Target, a RidA family protein: MPGQVRSVVNTKSAPEPVQAYSQAVRVSGGSLLFVSGQVAADLNGAVVGVGDAAAQTKRVLANIQAILASQGAAMTDVIEFTTYLVGRESVAGYMAGRSEVFPEMYPDGDFPTNTVLVISGLAREDFLVEISAIAALP

Starting binder, a nanobody (VHH): QVQLQESGGGLVQAGGSLRLSCAASGNIRIFYNMGWYRQAPGKEREFVAAILRGDITVYADSVKGRFTISRDNAKNTVYLQMNSLKPEDTAVYYCASLPRLYWGQGTQVTVSS

The predicted pose of the binder on its target:
């Protein structure tokens, strides 16, 4: 039986999280899986949810979940997200899309860390959301 | 409370087919992301296939092209169609919710030569 791979850190000496993220996640043992930044593309590379940051967020998270599942892992194994949003106008859609799927991915509220950045663009102009992840596997 | 019940296992000759079912009840969120795992005697439990929100499917390399995961939302049931079975597919097959919080009791699949 493997021991605890990751644990959420919450200290009163730093600001409390006000969104769906953890202050820090401590990892011991196991291996690391580095997930390349995922965009809202289907298996054929076509954009899912053109102009729709909420739809794109949901597809990006599903793509990460599929990569993790291929390695026998789940979203609860993620220790860190880095989130890139094209334009300020994408923030509300990102939050909405995330709120729709995070309850099923994090049923106990044990979120990974997350950095959310507003940027001027991604590699293809139709993509509004890119998320990379690091997961800890037992 | 969440319950997962597998069925459809049995004895089959190599090259044959079986269809496993996993009936889910309880929290509606459990059926969004479901997976199949298997465990052969003396081996660790390994991933077989998953069906994710939006019907995105994922397969282990060892079963890709032979197994198909699907679901029936009206029945809250996930299926694993297993074709071209090999003796190395012999295992107890488990369905699970993702993120692996709930497991069924397992169903035995035995593939004889």
């Amino acid at each position: 039986m493997p021991g605890q791979v990751r644990s959420v850190v919450n200290t009163k000496s730093a600001p409390e999280p006000v969104q769906a993220y953890s202050q820090a996640v401590r990892v011991s043992g196991g291996s690391l899986l580095f997930v390349s930044g995922q965009v809202a593309a289907d298996l054929n590379g076509a954009v899912v949810g053109v102009g729709d940051a909420a739809a794109q967020t949901k597809r990006v998270l599903a793509n990460i979940q599929a990569i993790l599942a291929s390695q026998g892992a789940a979203m609860t194994d993620v220790i860190e997200f880095t989130t890139y949003l094209v334009g300020r106008e994408s923030v509300a859609g990102y939050m909405a899309g995330r709120s729709e799927v995070f309850p099923e991915m994090y049923p106990d509220g044990d979120f990974p860390t997350n950095t959310v950045l507003v940027i001027s663009g991604l590699a293809r102009e139709d993509f509004l959301v890119e998320i990379s992840a690091i997961a800890a596997l037992p | 409370q969440v319950q997962l019940q597998e069925s459809g296992g049995g004895l089959v000759q190599a090259g044959g087919s079986l269809r496993l079912s996993c009936a889910a009840s309880g929290n509606i969120r459990i059926f969004y992301n479901m997976g199949w795992y298997r465990q052969a005697p003396g081996k660790e439990r390994e991933f077989v296939a998953a069906i994710l929100r939006g019907d995105i499917t994922v397969y282990a390399d060892s079963v890709k092209g032979r197994f198909t995961i699907s679901r029936d939302n009206a029945k809250n049931t996930v299926y694993l169609q297993m074709n071209s079975l090999k003796p190395e597919d012999t295992a107890v097959y488990y369905c699970a919710s993702l993120p692996r919080l709930y497991w069924g009791q397992g169903t035995q699949v035995t593939v004889s030569s």

The site spans the target's helical stretches R59 to S70 and E100 to M105, plus nearby residues including G72 to T76, P107 and D108. Numbering is sequential, not an antibody scheme. All structures and binding outcomes here come from computation, not experiment. Each round alters the binder and is compared with the reference, the best design so far.

Round 1 changes L to Y at position 52 and I to T at position 56. In CDR2, L52 rests on target Q65 and A66, and I56 on R59. What follows?

Prediction: The variant scores far below the reference, with no reliable pose. Tyrosine may crowd the helix, while threonine offers less nonpolar surface.

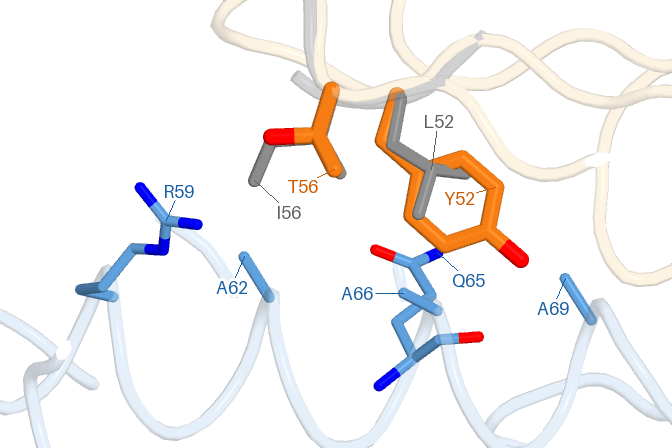
Y52 and T56 overlaid on the earlier pose near target R59, Q65 and A66, with old side chains gray, new ones orange and target residues blue. Throughout, dashed lines are the polar contacts of just the one model drawn; the text goes by what most predictions agree on, which may be fewer bonds.

Round 2 changes F to V at position 31, L to I at 52 and L to R at 101. F31 has no lasting contact, L52 meets target Q65 and A66, and L101 meets P107. How does it fare?

Prediction: It scores above the reference and replaces it. Binder I52 and I56 both reach target A62, R101 forms a salt bridge with D108, and V31 stays free. Fuller packing and the charge pair may both help.

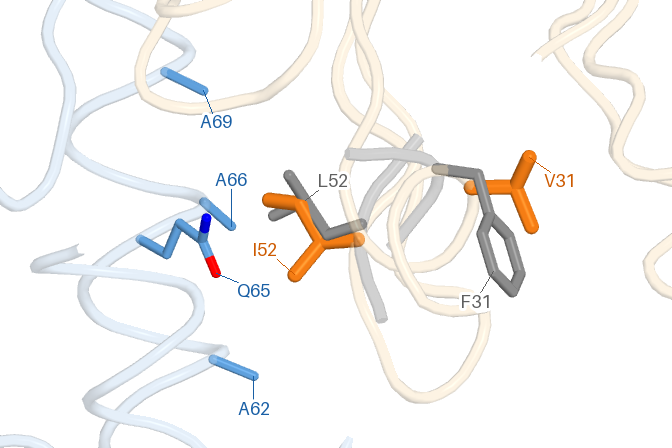
I52 and V31, with target A62, Q65 and A66.

Round 3 changes I to M at position 52, R to P at 53 and R to H at 100. I52 covers target A62, Q65 and A66, R53 pairs with E100 and E104, and R100 holds G72, A73 and D77. What happens?

Prediction: The score falls far below the reference, and placement is uncertain. Losing two arginines from acidic partners is a plausible cause.

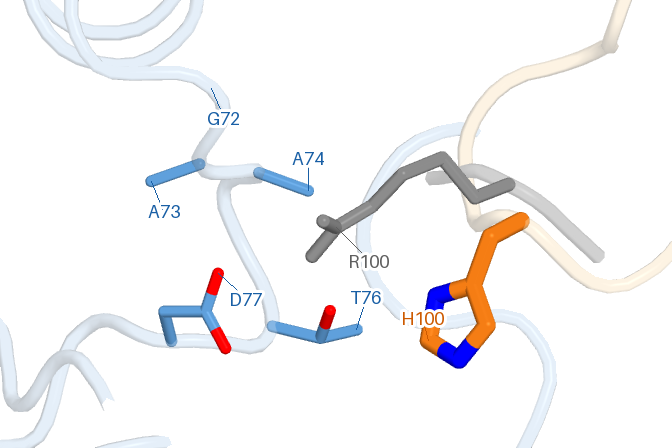
H100 overlaid on the earlier pose near target G72 and D77.

Round 4 changes Y to F at position 32 and R to T at 100. Y32 grazes target E104, while R100 bonds to the G72 backbone and pairs with D77. What is the effect?

Prediction: This pair scores far below the reference, without a dependable pose. Threonine may be too short to replace arginine's bonds, though the lost tyrosine hydroxyl could also matter.

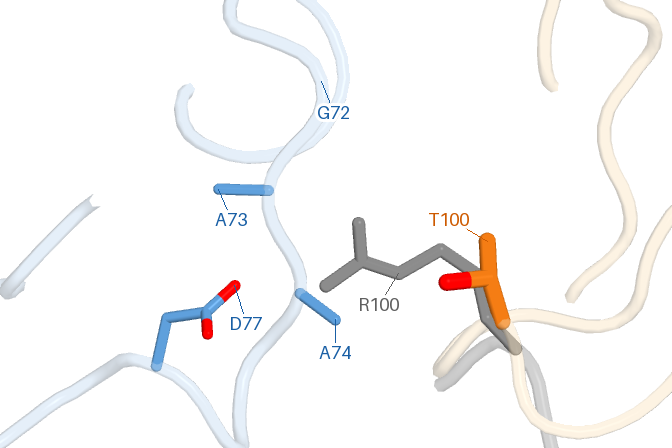
T100 with target G72, A73 and D77.

Round 5 changes R to Y at position 29, R to N at 100 and R to F at 101. These arginines pair with target E104, D77 and D108, respectively. Where does it land?

Prediction: Far below the reference, with no clear docking. Removing three positive charges probably suits this acidic surface poorly.

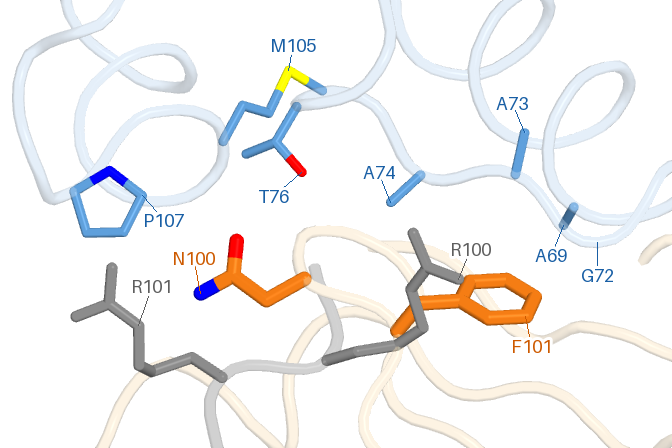
N100 and F101 with target G72, T76 and P107.

Round 6 changes Y to R at position 32 and I to L at 52. Y32 brushes target E104, and I52 covers A62, Q65 and A66. What results?

Prediction: It scores below the reference. R32 gains a salt bridge to target E104, but binder positions 52 and 56 both lose A62, which may outweigh it.

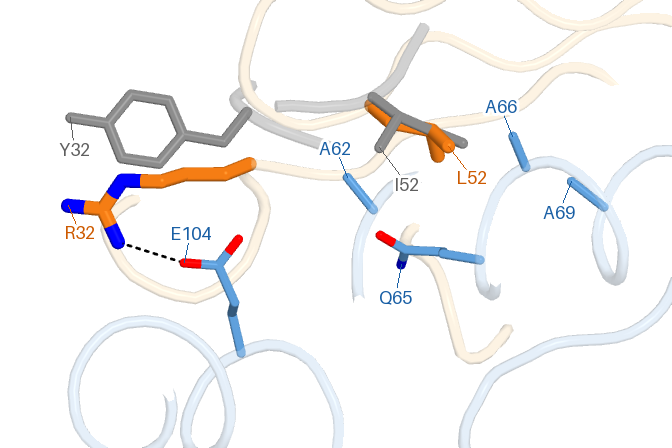
L52 and R32 with target A62, Q65, A66 and E104.

Round 7 changes P to L at position 99 and R to Q at 100. In CDR3, P99 lies against target T76 and P107, and R100 holds G72, A73 and D77. How does it compare?

Prediction: It scores above the reference and is carried forward in a shifted pose. L99 packs against target M75, E104 and M105 and makes backbone hydrogen bonds with M75 and T76. Q100 bonds to the backbone of E104 and M105. Replacing proline frees a backbone NH, which may help offset the salt bridges lost to D77 and E100.

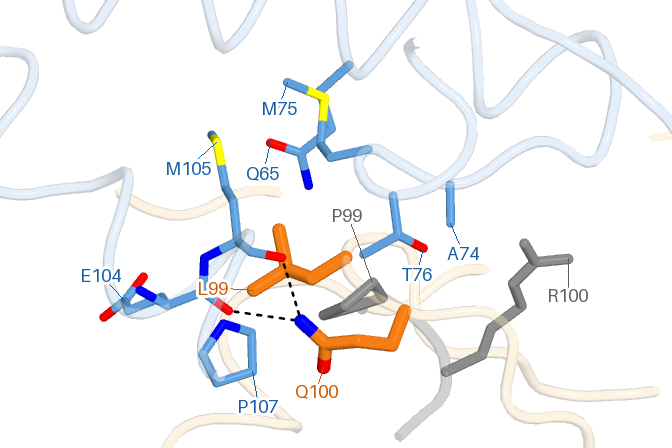
L99 and Q100 with target M75, T76, E104 and M105.

Round 8 changes R to T at position 29, N to D at 33 and R to Q at 53. R29 skims target E104, N33 hydrogen-bonds to Q65, and R53 pairs with E104. What follows?

Prediction: No trustworthy pose emerges, and the score is far below the reference. Removing two positive charges and adding a negative one likely disfavors approach to the target's glutamates.

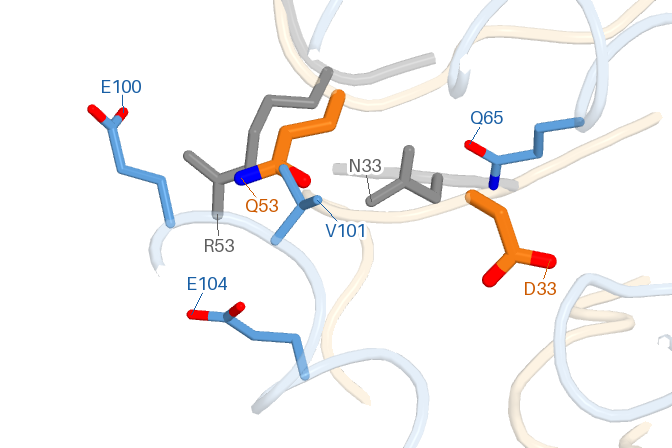
Q53 and D33 with target Q65, E100 and E104.

Round 9 changes Y to R at position 32, S to T at 97 and R to T at 101. Y32 grazes target E104, S97 grazes A74, and R101 now meets D77 and P138. What happens?

Prediction: The design scores far below the reference, its position unresolved. Losing the salt bridge to target D77 is one possible cause.

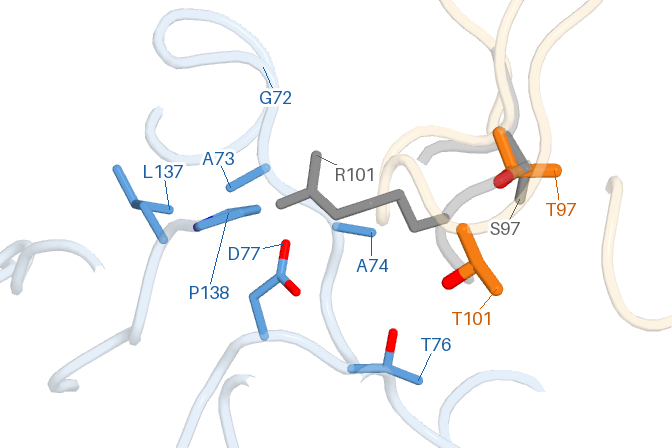
T101 and T97 overlaid on the earlier pose near target A74, D77 and P138.

Round 10 changes I to F at position 52 and L to S at 99. I52 sits on target A62, Q65 and A66, and L99 on M75, E104 and M105. How does it fare?

Prediction: It scores far below the reference and finds no convincing pose. The ring may be too bulky for the helix, and serine gives up nonpolar packing.

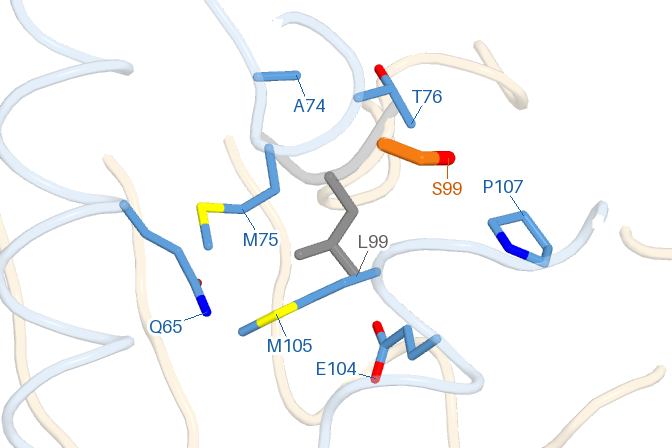
S99 with target M75, E104 and M105.

Round 11 changes Y to R at position 32, L to V at 98 and L to F at 99. Y32 brushes target E104, L98 meets Q65, A69 and the M75 backbone, and L99 lies against M75, E104 and M105. What results?

Prediction: The score is far below the reference. R32 pairs with target E104 and F99 keeps much of leucine's packing, but V98 makes only glancing contacts and binder Y37 loses A69. Loosening around position 98 may be responsible.

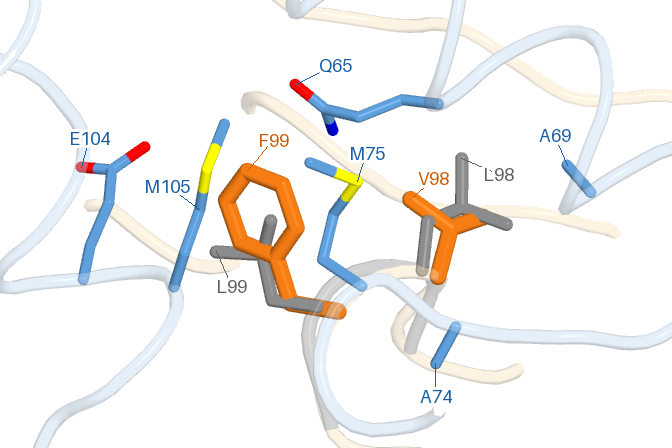
F99 and V98 with target Q65, A69, M75 and M105.

Round 12 changes Y to R at position 32 and L to A at 99. Y32 grazes target E104, while L99 packs against M75, E104 and M105 and bonds to T76. Where does it land?

Prediction: Above the reference, so both changes stay. The pose shifts: A99 rests on target P107, and R32 only skims E104. Binder R53 gains E100 and V101, and F47 gains G72, while Y37 loses contacts. The smaller side chain may permit this reseating.

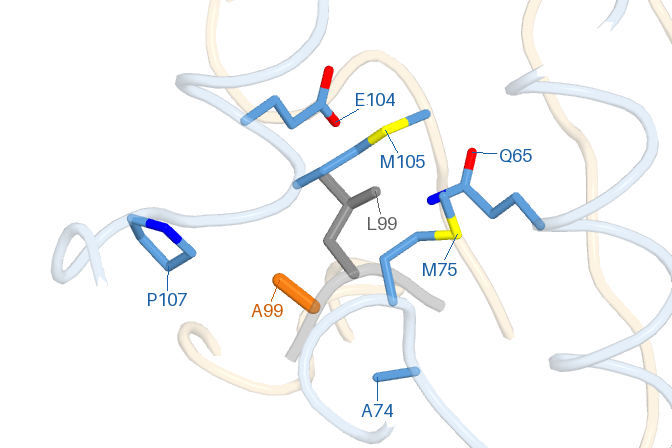
A99 with target M75, M105 and P107.

Round 13 changes I to F at position 52 and R to G at 53. I52 covers target A62, Q65 and A66, and R53 meets E100 and V101. What is the effect?

Prediction: With no settled pose, it scores far below the reference. Aromatic crowding and the missing salt bridge are both plausible reasons.

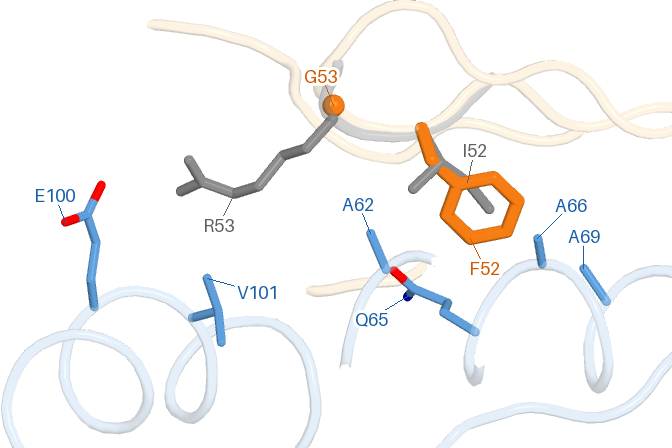
F52 and G53 overlaid on the earlier pose near target A62, A66 and E100.

Round 14 changes A to H at position 50, R to L at 53 and R to S at 101. A50 brushes target A69, R53 meets E100 and V101, and R101 meets P107 and D108. What happens?

Prediction: This variant scores far below the reference and cannot be placed reliably. Neither leucine nor serine can form a salt bridge, and histidine may crowd target A69.

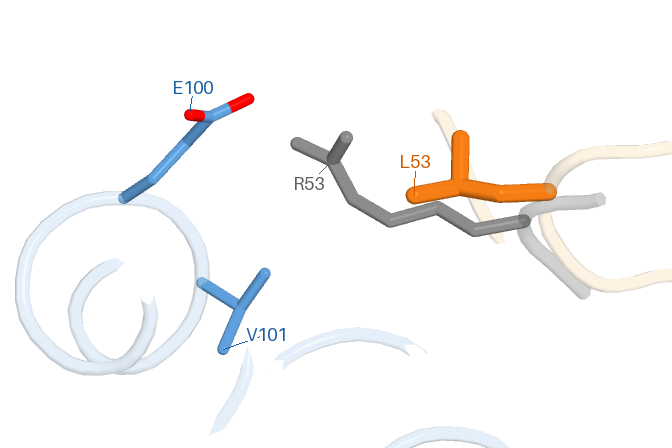
L53 overlaid on the earlier pose near target E100 and V101.

Round 15 changes R to T at position 29 and N to S at 33. In CDR1, R29 grazes target E104, and N33 hydrogen-bonds to Q65 and E104. How does it compare?

Prediction: It scores above the reference and takes its place. S33 makes a backbone hydrogen bond to target E104, T29 stays marginal, and binder Q100 gains A74. Serine may let the loop settle better. Tolerance of T29 here suggests that round 8 suffered from its other changes.

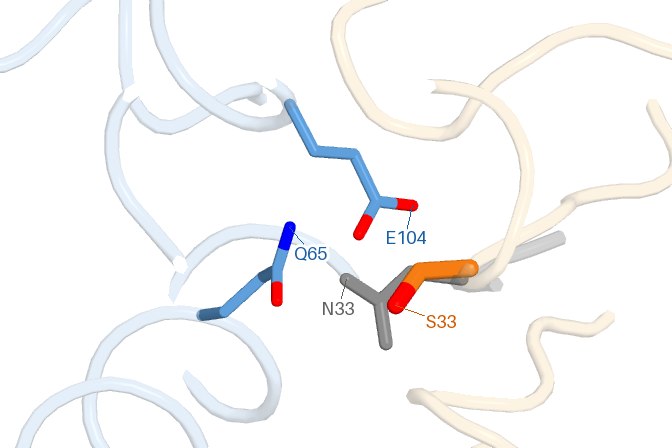
S33 with target Q65 and E104.

Round 16 changes V to F at position 31 and I to L at 52. V31 skims target E104, and I52 covers A62, Q65 and A66. What follows?

Prediction: The score drops far below the reference. F31 has no lasting contact and L52 keeps all three partners, so contacts do not explain the drop.

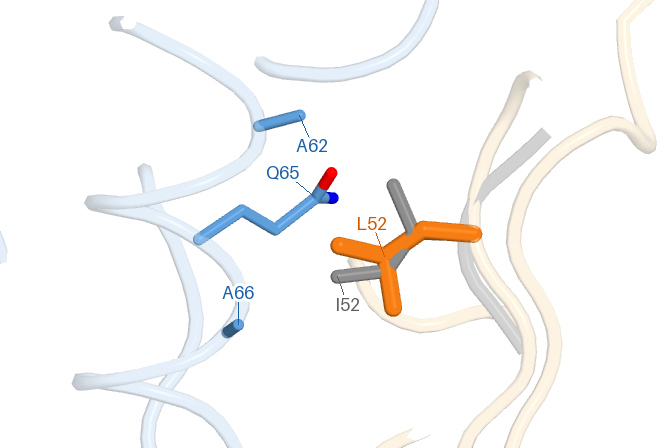
L52 with target A62, Q65 and A66.

Round 17 changes S to T at position 33, A to V at 99 and R to L at 101. S33 bonds to target E104, A99 and R101 rest on P107, and R101 pairs with D108. How does it fare?

Prediction: It scores far below the reference, with no credible pose. Added branching may crowd the interface, and leucine cannot pair with target D108.

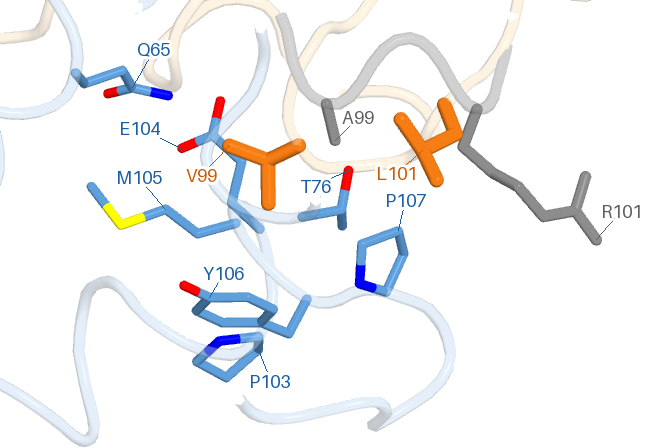
V99 and L101 overlaid on the earlier pose near target E104, M105 and P107.

The best design comes from round 15 and scores far above the start, with a confidently modelled interface: QVQLQESGGGLVQAGGSLRLSCAASGNITIVRSMGWYRQAPGKEREFVAAIIRGDITVYADSVKGRFTISRDNAKNTVYLQMNSLKPEDTAVYYCASLAQRYWGQGTQVTVSS

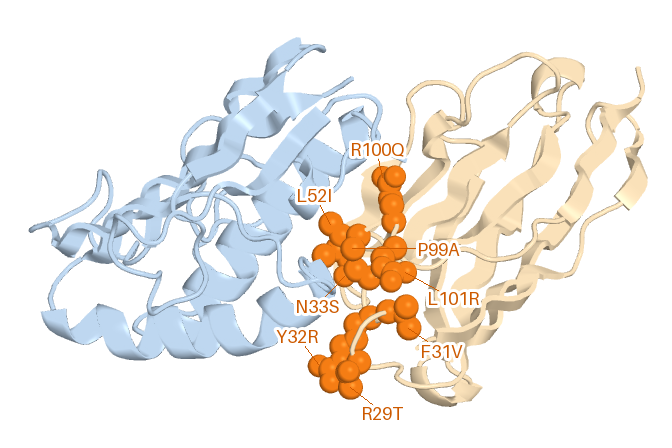
The final complex, target pale blue and binder pale orange, with side chains that differ from the start as orange spheres.

What does this target want? The predictions favor nonpolar cover for its R59 to S70 helix, supplied by binder F47, I52, I56, V58 and L98. They favor arginine at binder positions 53 and 101, pairing with target E100 and E104 and with D108, respectively. In the final pose, a small A99 rests on target P107, a polar Q100 bonds to the G72 backbone, and R32 and S33 reach E104 through backbone hydrogen bonds.

The predictions disfavor removing R53 or R101, replacing I52 with an aromatic or even leucine, shortening L98, and placing an acid at binder position 33. Since changes always come in groups, each single-position preference remains an inference.